Editing a minibinder against a Phaeodactylibacter glyoxalase

The target is a glyoxalase from Phaeodactylibacter, possibly a single domain of it: MTDDQKISIRPEVLTKDIESTPAEHFQNATLRPVLKLQNELLQAVFLHMMDKRKVSFRQQSPQDQAAQIKHSLSKDKRLRFQLLGVVIGQFTTAEYTEFLALEQEAVRRIFTMMAQRLKDGLIKTT

Starting binder: HSSEEIEEEIEELEEIFEELKELLIELHKARKEGDEEAAEEVKEKLREVIEKVEDEIARELLEELLEEPNPSEALMNLQDIYYLQLDKIRDQ

In silico complex, binder last:
Amino acid sequence: MTDDQKISIRPEVLTKDIESTPAEHFQNATLRPVLKLQNELLQAVFLHMMDKRKVSFRQQSPQDQAAQIKHSLSKDKRLRFQLLGVVIGQFTTAEYTEFLALEQEAVRRIFTMMAQRLKDGLIKTT
Amino acid sequence: HSSEEIEEEIEELEEIFEELKELLIELHKARKEGDEEAAEEVKEKLREVIEKVEDEIARELLEELLEEPNPSEALMNLQDIYYLQLDKIRDQ
Repeated sequence: MTDDQKISIRPEVLTKDIESTPAEHFQNATLRPVLKLQNELLQAVFLHMMDKRKVSFRQQSPQDQAAQIKHSLSKDKRLRFQLLGVVIGQFTTAEYTEFLALEQEAVRRIFTMMAQRLKDGLIKTT
Repeated sequence: HSSEEIEEEIEELEEIFEELKELLIELHKARKEGDEEAAEEVKEKLREVIEKVEDEIARELLEELLEEPNPSEALMNLQDIYYLQLDKIRDQ
């Protein structure tokens, strides 16, 4: 799949670009479209890991579910590598170069945005 | 949903989130100045505006945002929450 073809399959997102830092640009131009594209897969990977860890995630209170997402995304190295791979695997080569220039800041943003999406998609509502 | 109803929802969301952004900037200004009384007053105003957001999970994410000490991170997180809500309106 060419880099142009990778971009073409991404969902549309609103980007009202004001002047932004490189990290803000990467977040809006790359991370948001990719995370939206991968949303269902990211949820599936997370839920499977909860099963593997014998965590009764579905039976937890909403507060405990939020804490579990935060804990797992910060402490579970296998889960982190799998989730990060799902995201980076959708980058173009140019986007990967941008990612490397930001490195730890970009990784932190990825997991912050991912945690928000997992909470939004998986936490019980009334 | 008609396109007119969707546009109204988006406009309402934008108004709420612009107010949140202005108040969040005020909050971090008060924190930078060490004015804890002013910071607490702005947090109460923020909580009032957060209650206008119908989505329960979005409200929880916004409440967590109030405790973020880094203003650039807080503003980036606010933007992410806004776009999550916007996606929901469009995908209905």

All structures and binding changes here are computed predictions, and none has been measured.

The first design changes binder Leu61 to Phe and Arg90 to Tyr, residues that rest against target Gln116 and Leu14, respectively. Its predicted affinity trails that of the starting binder, which remains the current lead. Phe61 touches target Gln116 and Lys119, and Tyr90 adds a hydrogen bond to target Glu12, but binder Tyr83 loses target Leu14. The rings may be too bulky, though neither is tested alone.

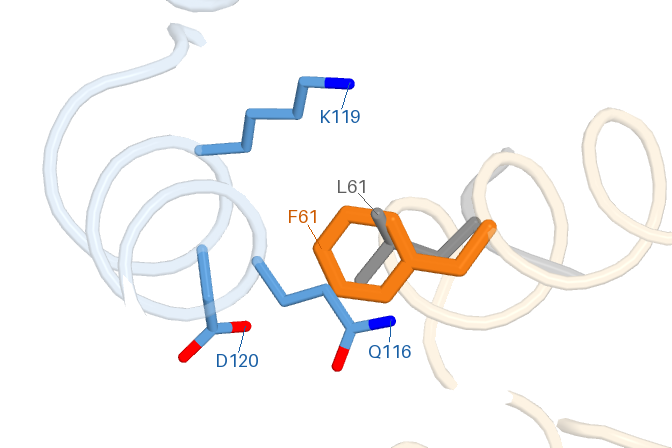
Leu61 to Phe near target Gln116 and Lys119, with the old side chain gray, the new one orange and target residues blue. Here and below, any dashes link polar atoms that lie close in one sampled model; some don't hold up in repeat predictions, and the text doesn't count them.

Next, in the binder's fourth helix, come Met76 to Phe and Asn77 to Thr. Met76 lies against target Glu24, Gln27 and Arg109, and Asn77 hydrogen-bonds to that arginine. The variant is expected to roughly equal the current lead in binding, and is set aside. Phe76 keeps only Arg109, and Thr77 grazes target Thr112 and Gln116, suggesting that the original contacts are dispensable.

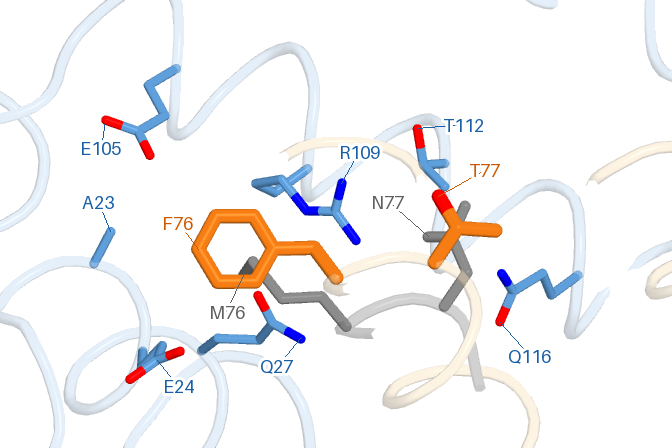
Met76 to Phe and Asn77 to Thr near target Gln27, Arg109 and Thr112.

Binder Ile81 to Val and Gln85 to Ile alter residues that only brush target Gln116 and Asp120, respectively. When both enter the current lead, predicted binding declines sharply, and they are dropped. No reliable bound arrangement emerges, which such light contacts do not explain.

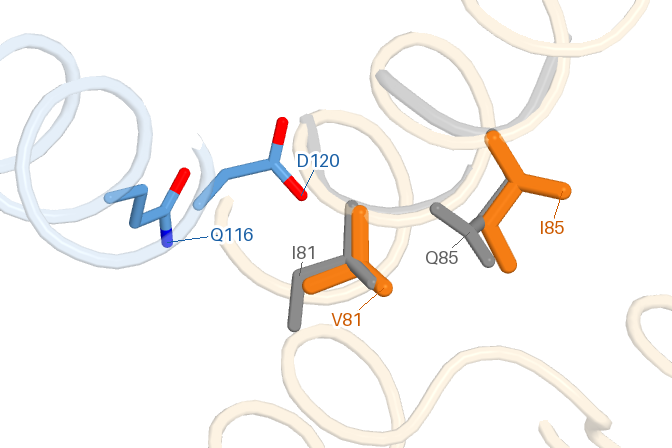
Ile81 to Val and Gln85 to Ile, overlaid on the earlier pose near target Gln116 and Asp120.

The next design combines binder Glu4 to Ala, Met76 to Asp and Asp80 to Ala. Glu4 has no lasting target contact, Met76 sits as before, and Asp80 engages target Gln27, Arg32, Arg109 and Met113, the arginines through salt bridges. Modelled affinity rises above the current lead, and all three edits carry forward. The binder shifts: Asp76 pairs with target Arg108, Ala80 nestles against target Met113 and Gln116, and Ala4 stays uninvolved. Removing a charge beside the methionine may lower the cost of shedding water, but the credit cannot be divided.

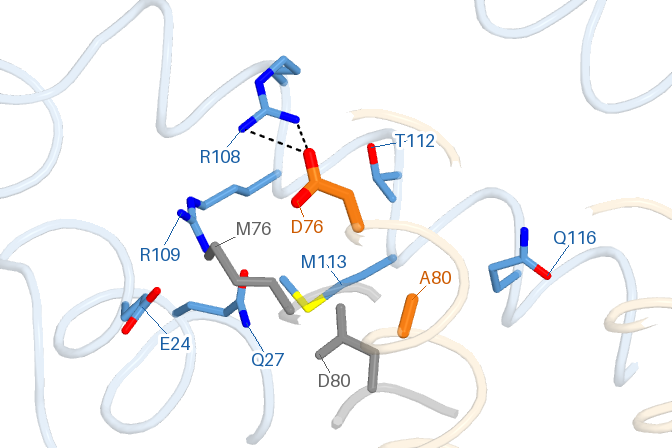
Asp80 to Ala and Met76 to Asp near target Arg108, Arg109 and Met113.

Binder Asn77 to His is paired with Tyr83 to Leu. Asn77 now hydrogen-bonds to target Gln116, while Tyr83 bonds to target Asn28 and leans on Arg32. The affinity predicted for this pair falls far behind the current lead, which stands. His77 keeps its bond and Leu83 touches target Gln27 and Arg32, but the bond to Asn28 goes, as does binder Gln79's to Gln27. Leucine may cover the arginine less well than a flat ring, or histidine may fit poorly.

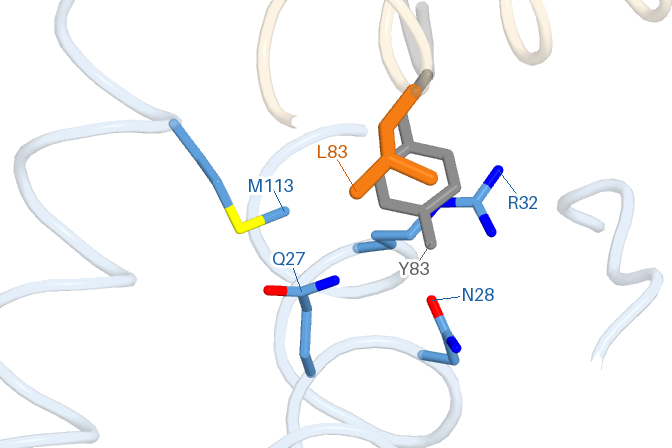
Tyr83 to Leu near target Gln27, Asn28 and Arg32.

Binder Leu86 to Gln changes a residue lying against target Leu14. This design is expected to bind about as well as the current lead and is not kept. Gln86 still touches Leu14 and hydrogen-bonds to target Arg32, while binder Arg90 loses Leu14, so gain and loss may cancel.

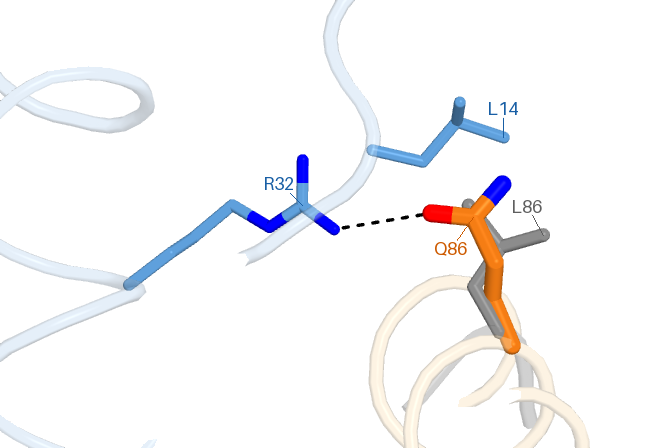
Leu86 to Gln near target Leu14 and Arg32.

Binder Ala80 to His replaces the methyl group facing target Met113 and Gln116. With this edit, computed binding drops steeply, so alanine stays. His80 reaches target Gln27, Thr112 and Met113, but binder Asn77 and Ile81 both lose target Gln116. The ring probably props the helices apart where a small residue lets them close.

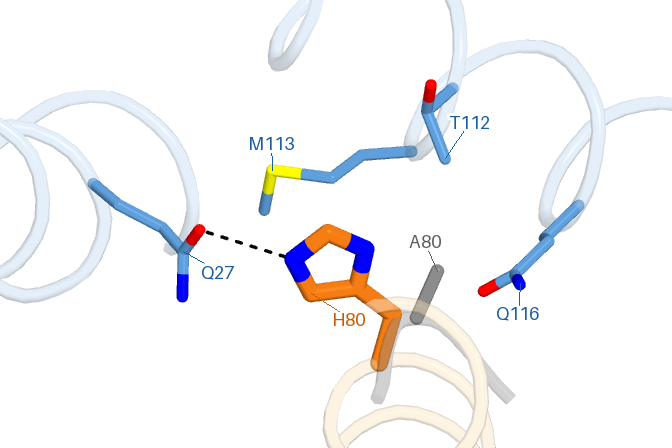
Ala80 to His near target Gln27, Thr112, Met113 and Gln116.

Binder Ile57 to Arg comes with Leu84 to Ile. Ile57, in the third helix, contacts target Asp120, Ile123 and Thr125, and Leu84 contacts target Gln116 and Arg117. Predicted affinity sinks far below the current lead, and the pair is discarded. The binder finds no dependable placement. A long, charged residue plausibly disrupts the nonpolar contact with Ile123, although the edit at 84 may contribute.

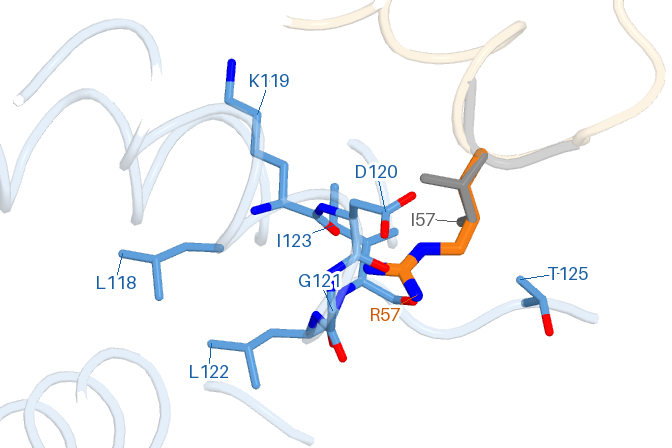
Ile57 to Arg, overlaid on the earlier pose near target Lys119, Asp120, Ile123 and Thr125.

Binder Leu61 to Ser shortens a side chain now resting on target Lys119. The predicted affinity exceeds that of the current lead, and this design takes over. Ser61 hydrogen-bonds to target Gln116, while binder Ile57 gains target Lys119 and binder Ala80 gains target Thr112. A small polar group seems to suit this spot and let its neighbours settle, consistent with the earlier setback involving phenylalanine.

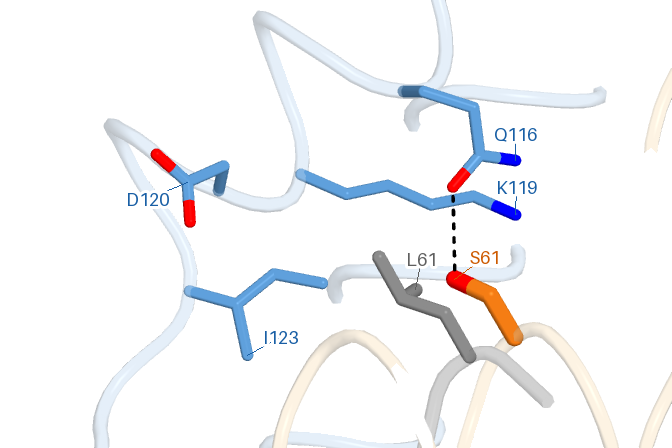
Leu61 to Ser near target Gln116 and Lys119.

Binder Ile81 to Val now appears alone, at a residue touching target Gln116. The variant is expected to match the current lead, which keeps its isoleucine. Valine preserves the contact. This points to Gln85 to Ile as the trouble in the earlier pair, though the surrounding design has since changed.

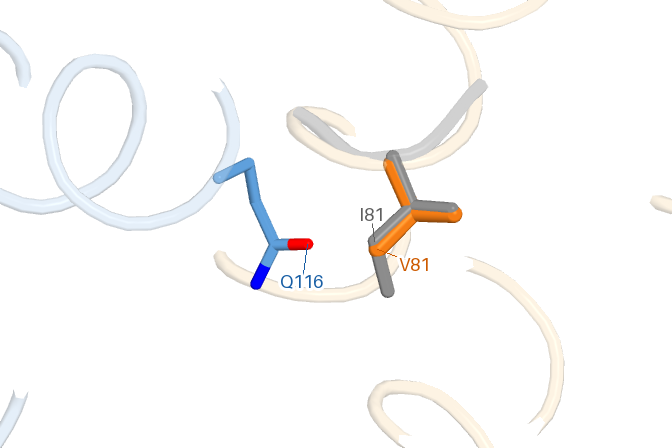
Ile81 to Val beside target Gln116.

The next design makes binder Ile57 to Gly, Glu64 to Ala and Tyr83 to Val. Ile57 meets target Lys119, Ile123 and Thr125, Glu64 forms a salt bridge with Lys119, and Tyr83 lies along target Arg32. Predicted binding deteriorates greatly, and none is retained. No convincing complex forms, perhaps because three supports shrink at once; their separate costs are unknown.

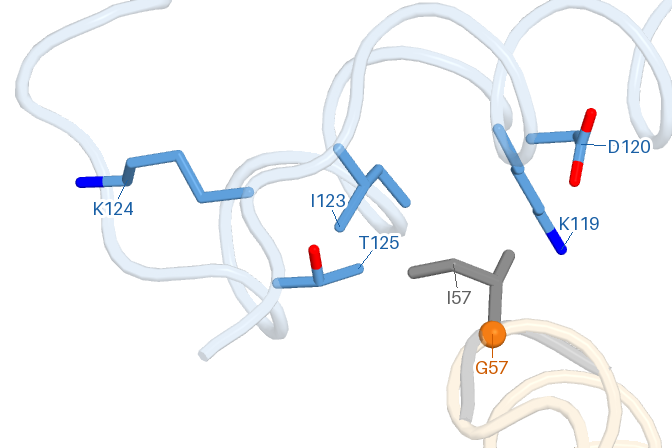
Ile57 to Gly, overlaid on the earlier pose near target Lys119, Ile123 and Thr125.

Binder Gln79 to Met and Asp87 to Glu alter a hydrogen bond to target Gln27 and salt bridges to target Arg32 and Arg117, respectively. Modelled affinity stays about level, leaving the current lead in place. Met79 makes no stable contact, while Glu87 keeps Arg117 and touches target Lys36. Either acid seems to serve among these basic residues.

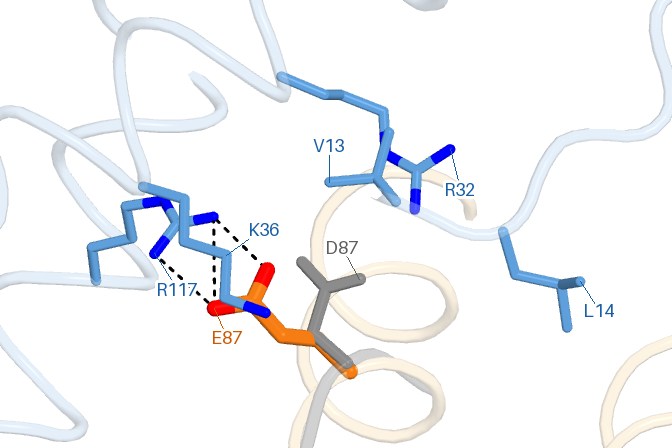
Asp87 to Glu near target Arg32, Lys36 and Arg117.

Binder Leu84 to Gln accompanies Arg90 to Lys. Leu84 sits against target Gln116, Arg117 and Asp120, and Arg90 against target Leu14. The computed affinity trails that of the current lead, so both are dropped. Those contacts survive, and Gln84 adds a hydrogen bond to Asp120 and Lys90 a salt bridge to target Glu12. The contacts thus do not explain the loss, though burying a polar amide could be costly.

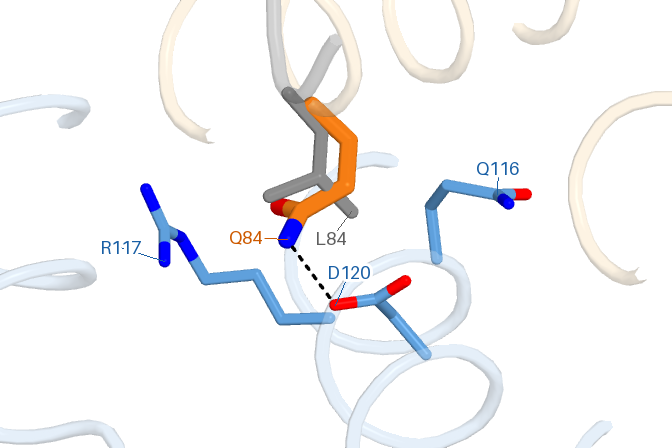
Leu84 to Gln near target Gln116, Arg117 and Asp120.

Binder Glu64 to Arg reverses the charge paired with target Lys119. The design is expected to fall far short of the current lead in binding and is set aside. Its position on the target becomes uncertain. Repulsion replacing attraction is the likely cause, and this lone edit suggests that the salt bridge matters.

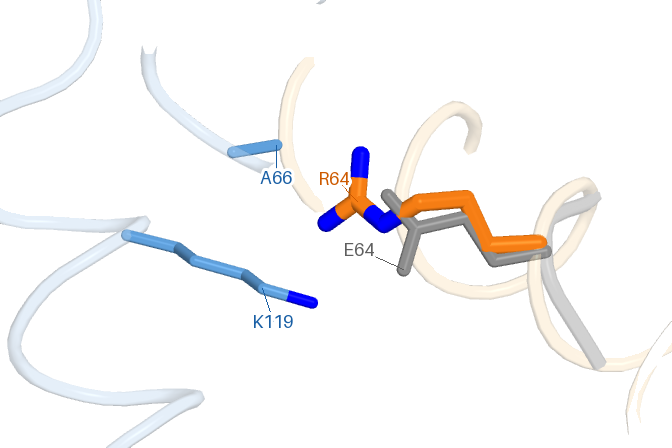
Glu64 to Arg, overlaid on the earlier pose near target Ala66 and Lys119.

Binder Glu60 to Leu and Glu73 to Asn change residues that just skim target Gln63 and Arg108, respectively. Predicted binding holds steady, and the current lead is unchanged. Leu60 spreads onto target Pro62, Gln63 and Ile123, while Asn73 has no persistent partner. Extra contact at this edge appears to add little, unless the other edit offsets it.

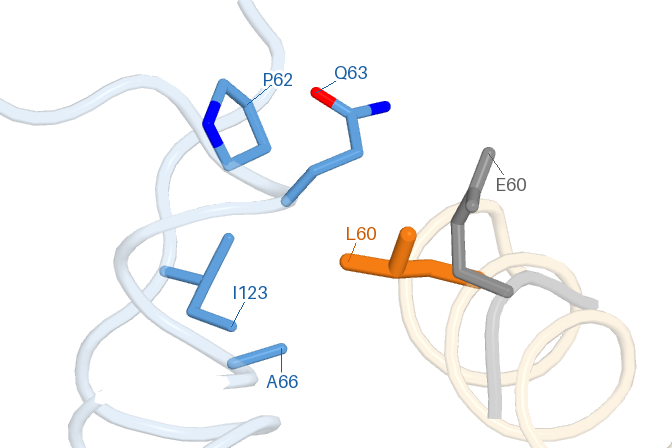
Glu60 to Leu near target Pro62, Gln63 and Ile123.

Binder Gln79 to Arg replaces the residue hydrogen-bonded to target Gln27. Predicted affinity remains close to the current lead, and the edit is not adopted. Arg79 loses the bond and approaches the like charge of target Arg109, while binder Tyr83 picks up Gln27. As with methionine, the position appears forgiving.

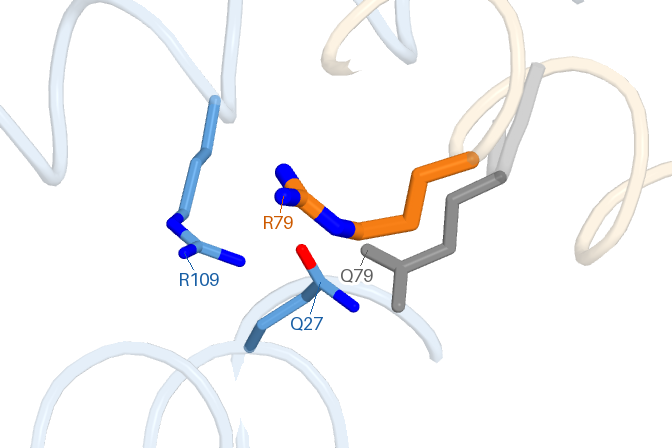
Gln79 to Arg near target Gln27 and Arg109.

Binder Tyr83 to Phe and Leu84 to Val trim neighbouring residues, the first against target Arg32 and the second against target Gln116, Arg117 and Asp120. The affinity predicted for the pair exceeds that of the current lead, and both carry forward. Phe83 touches target Gln27 and Met113 as well as Arg32, Val84 keeps all three partners, and binder Asp87 gains a salt bridge to target Lys36. Slightly smaller nonpolar groups may seat the helix more snugly, though neither edit is isolated.

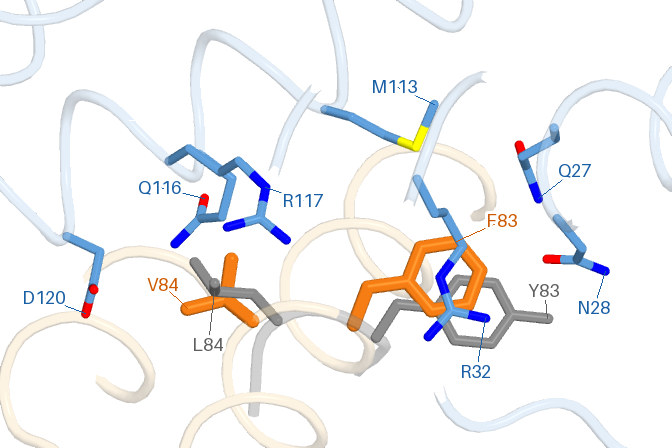
Tyr83 to Phe and Leu84 to Val near target Arg32, Met113, Gln116 and Arg117.

Binder Ile57 to Asp and Val84 to Lys put charges where Ile57 meets target Lys119, Ile123 and Thr125, and Val84 meets target Gln116, Arg117 and Asp120. The variant is expected to bind far more weakly than the current lead and is dropped. No well-defined complex results. Both sites probably prefer nonpolar groups, even with charged partners nearby.

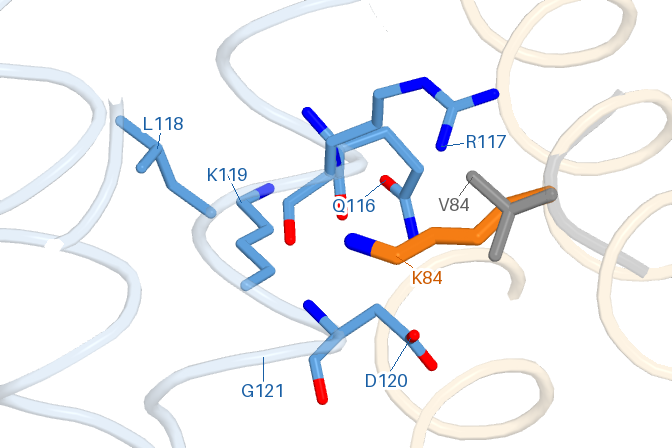
Val84 to Lys, overlaid on the earlier pose near target Gln116, Arg117 and Asp120.

Binder Gln79 to His and Lys88 to Glu alter the hydrogen bond to target Gln27 and a salt bridge to target Asp120, respectively. Computed binding declines steeply, and the current lead stands. His79 has no lasting contact, and Glu88 places its negative charge beside Asp120. Since position 79 tolerated other substitutions, this repulsion is the likelier cause.

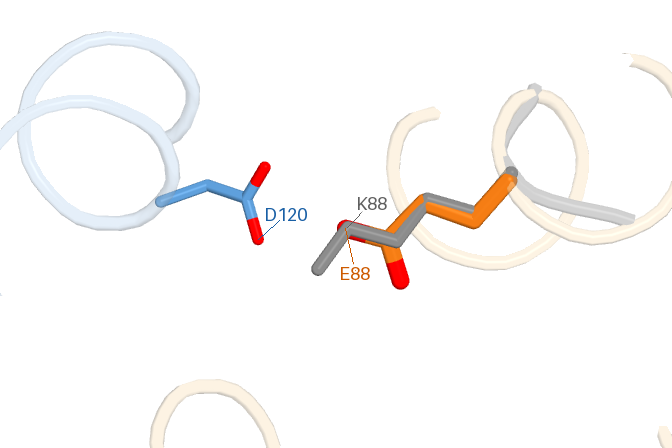
Lys88 to Glu beside target Asp120.

The best design overall carries Glu4 to Ala, Leu61 to Ser, Met76 to Asp, Asp80 to Ala, Tyr83 to Phe and Leu84 to Val. It is predicted to bind far better than the starting binder, with a confidently modelled interface.

Final binder: HSSAEIEEEIEELEEIFEELKELLIELHKARKEGDEEAAEEVKEKLREVIEKVEDEIARESLEELLEEPNPSEALDNLQAIYFVQLDKIRDQ

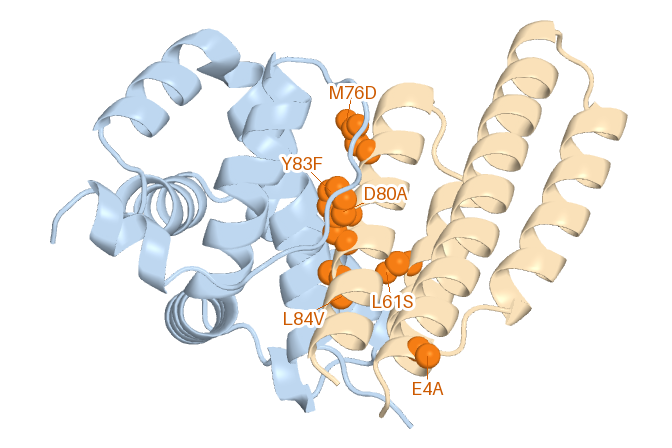
The final complex, with the target pale blue, the binder pale orange and side chains that differ from the start as orange spheres.

The predictions favor a binder whose third and fourth helices sit close against the target's stretch from Arg108 to Thr125, with the fourth also reaching target Gln27, Arg32 and Lys36. They favor small side chains where the helices meet: alanine at binder position 80 against target Thr112 and Met113, and serine at 61 to hydrogen-bond with target Gln116. Nonpolar residues complete the centre, with isoleucine at 57 beside target Ile123, phenylalanine at 83 over target Arg32 and Met113, and valine at 84, although the evidence for these three comes from combined edits.

Around that centre, the predictions favor complementary charges: an acid at binder 64 for target Lys119, a base at 88 for target Asp120, and an acid at 87 for target Lys36 and Arg117. Binder Asp76 pairs with target Arg108, but that position, like 79 and 86, tolerates other residues. The changes to avoid are charge reversal at 64 or 88, bulk at 80 and possibly 61, and probably charged or polar replacements at 57 and 84 or isoleucine at 85. Additional contacts alone do not reliably improve predicted binding.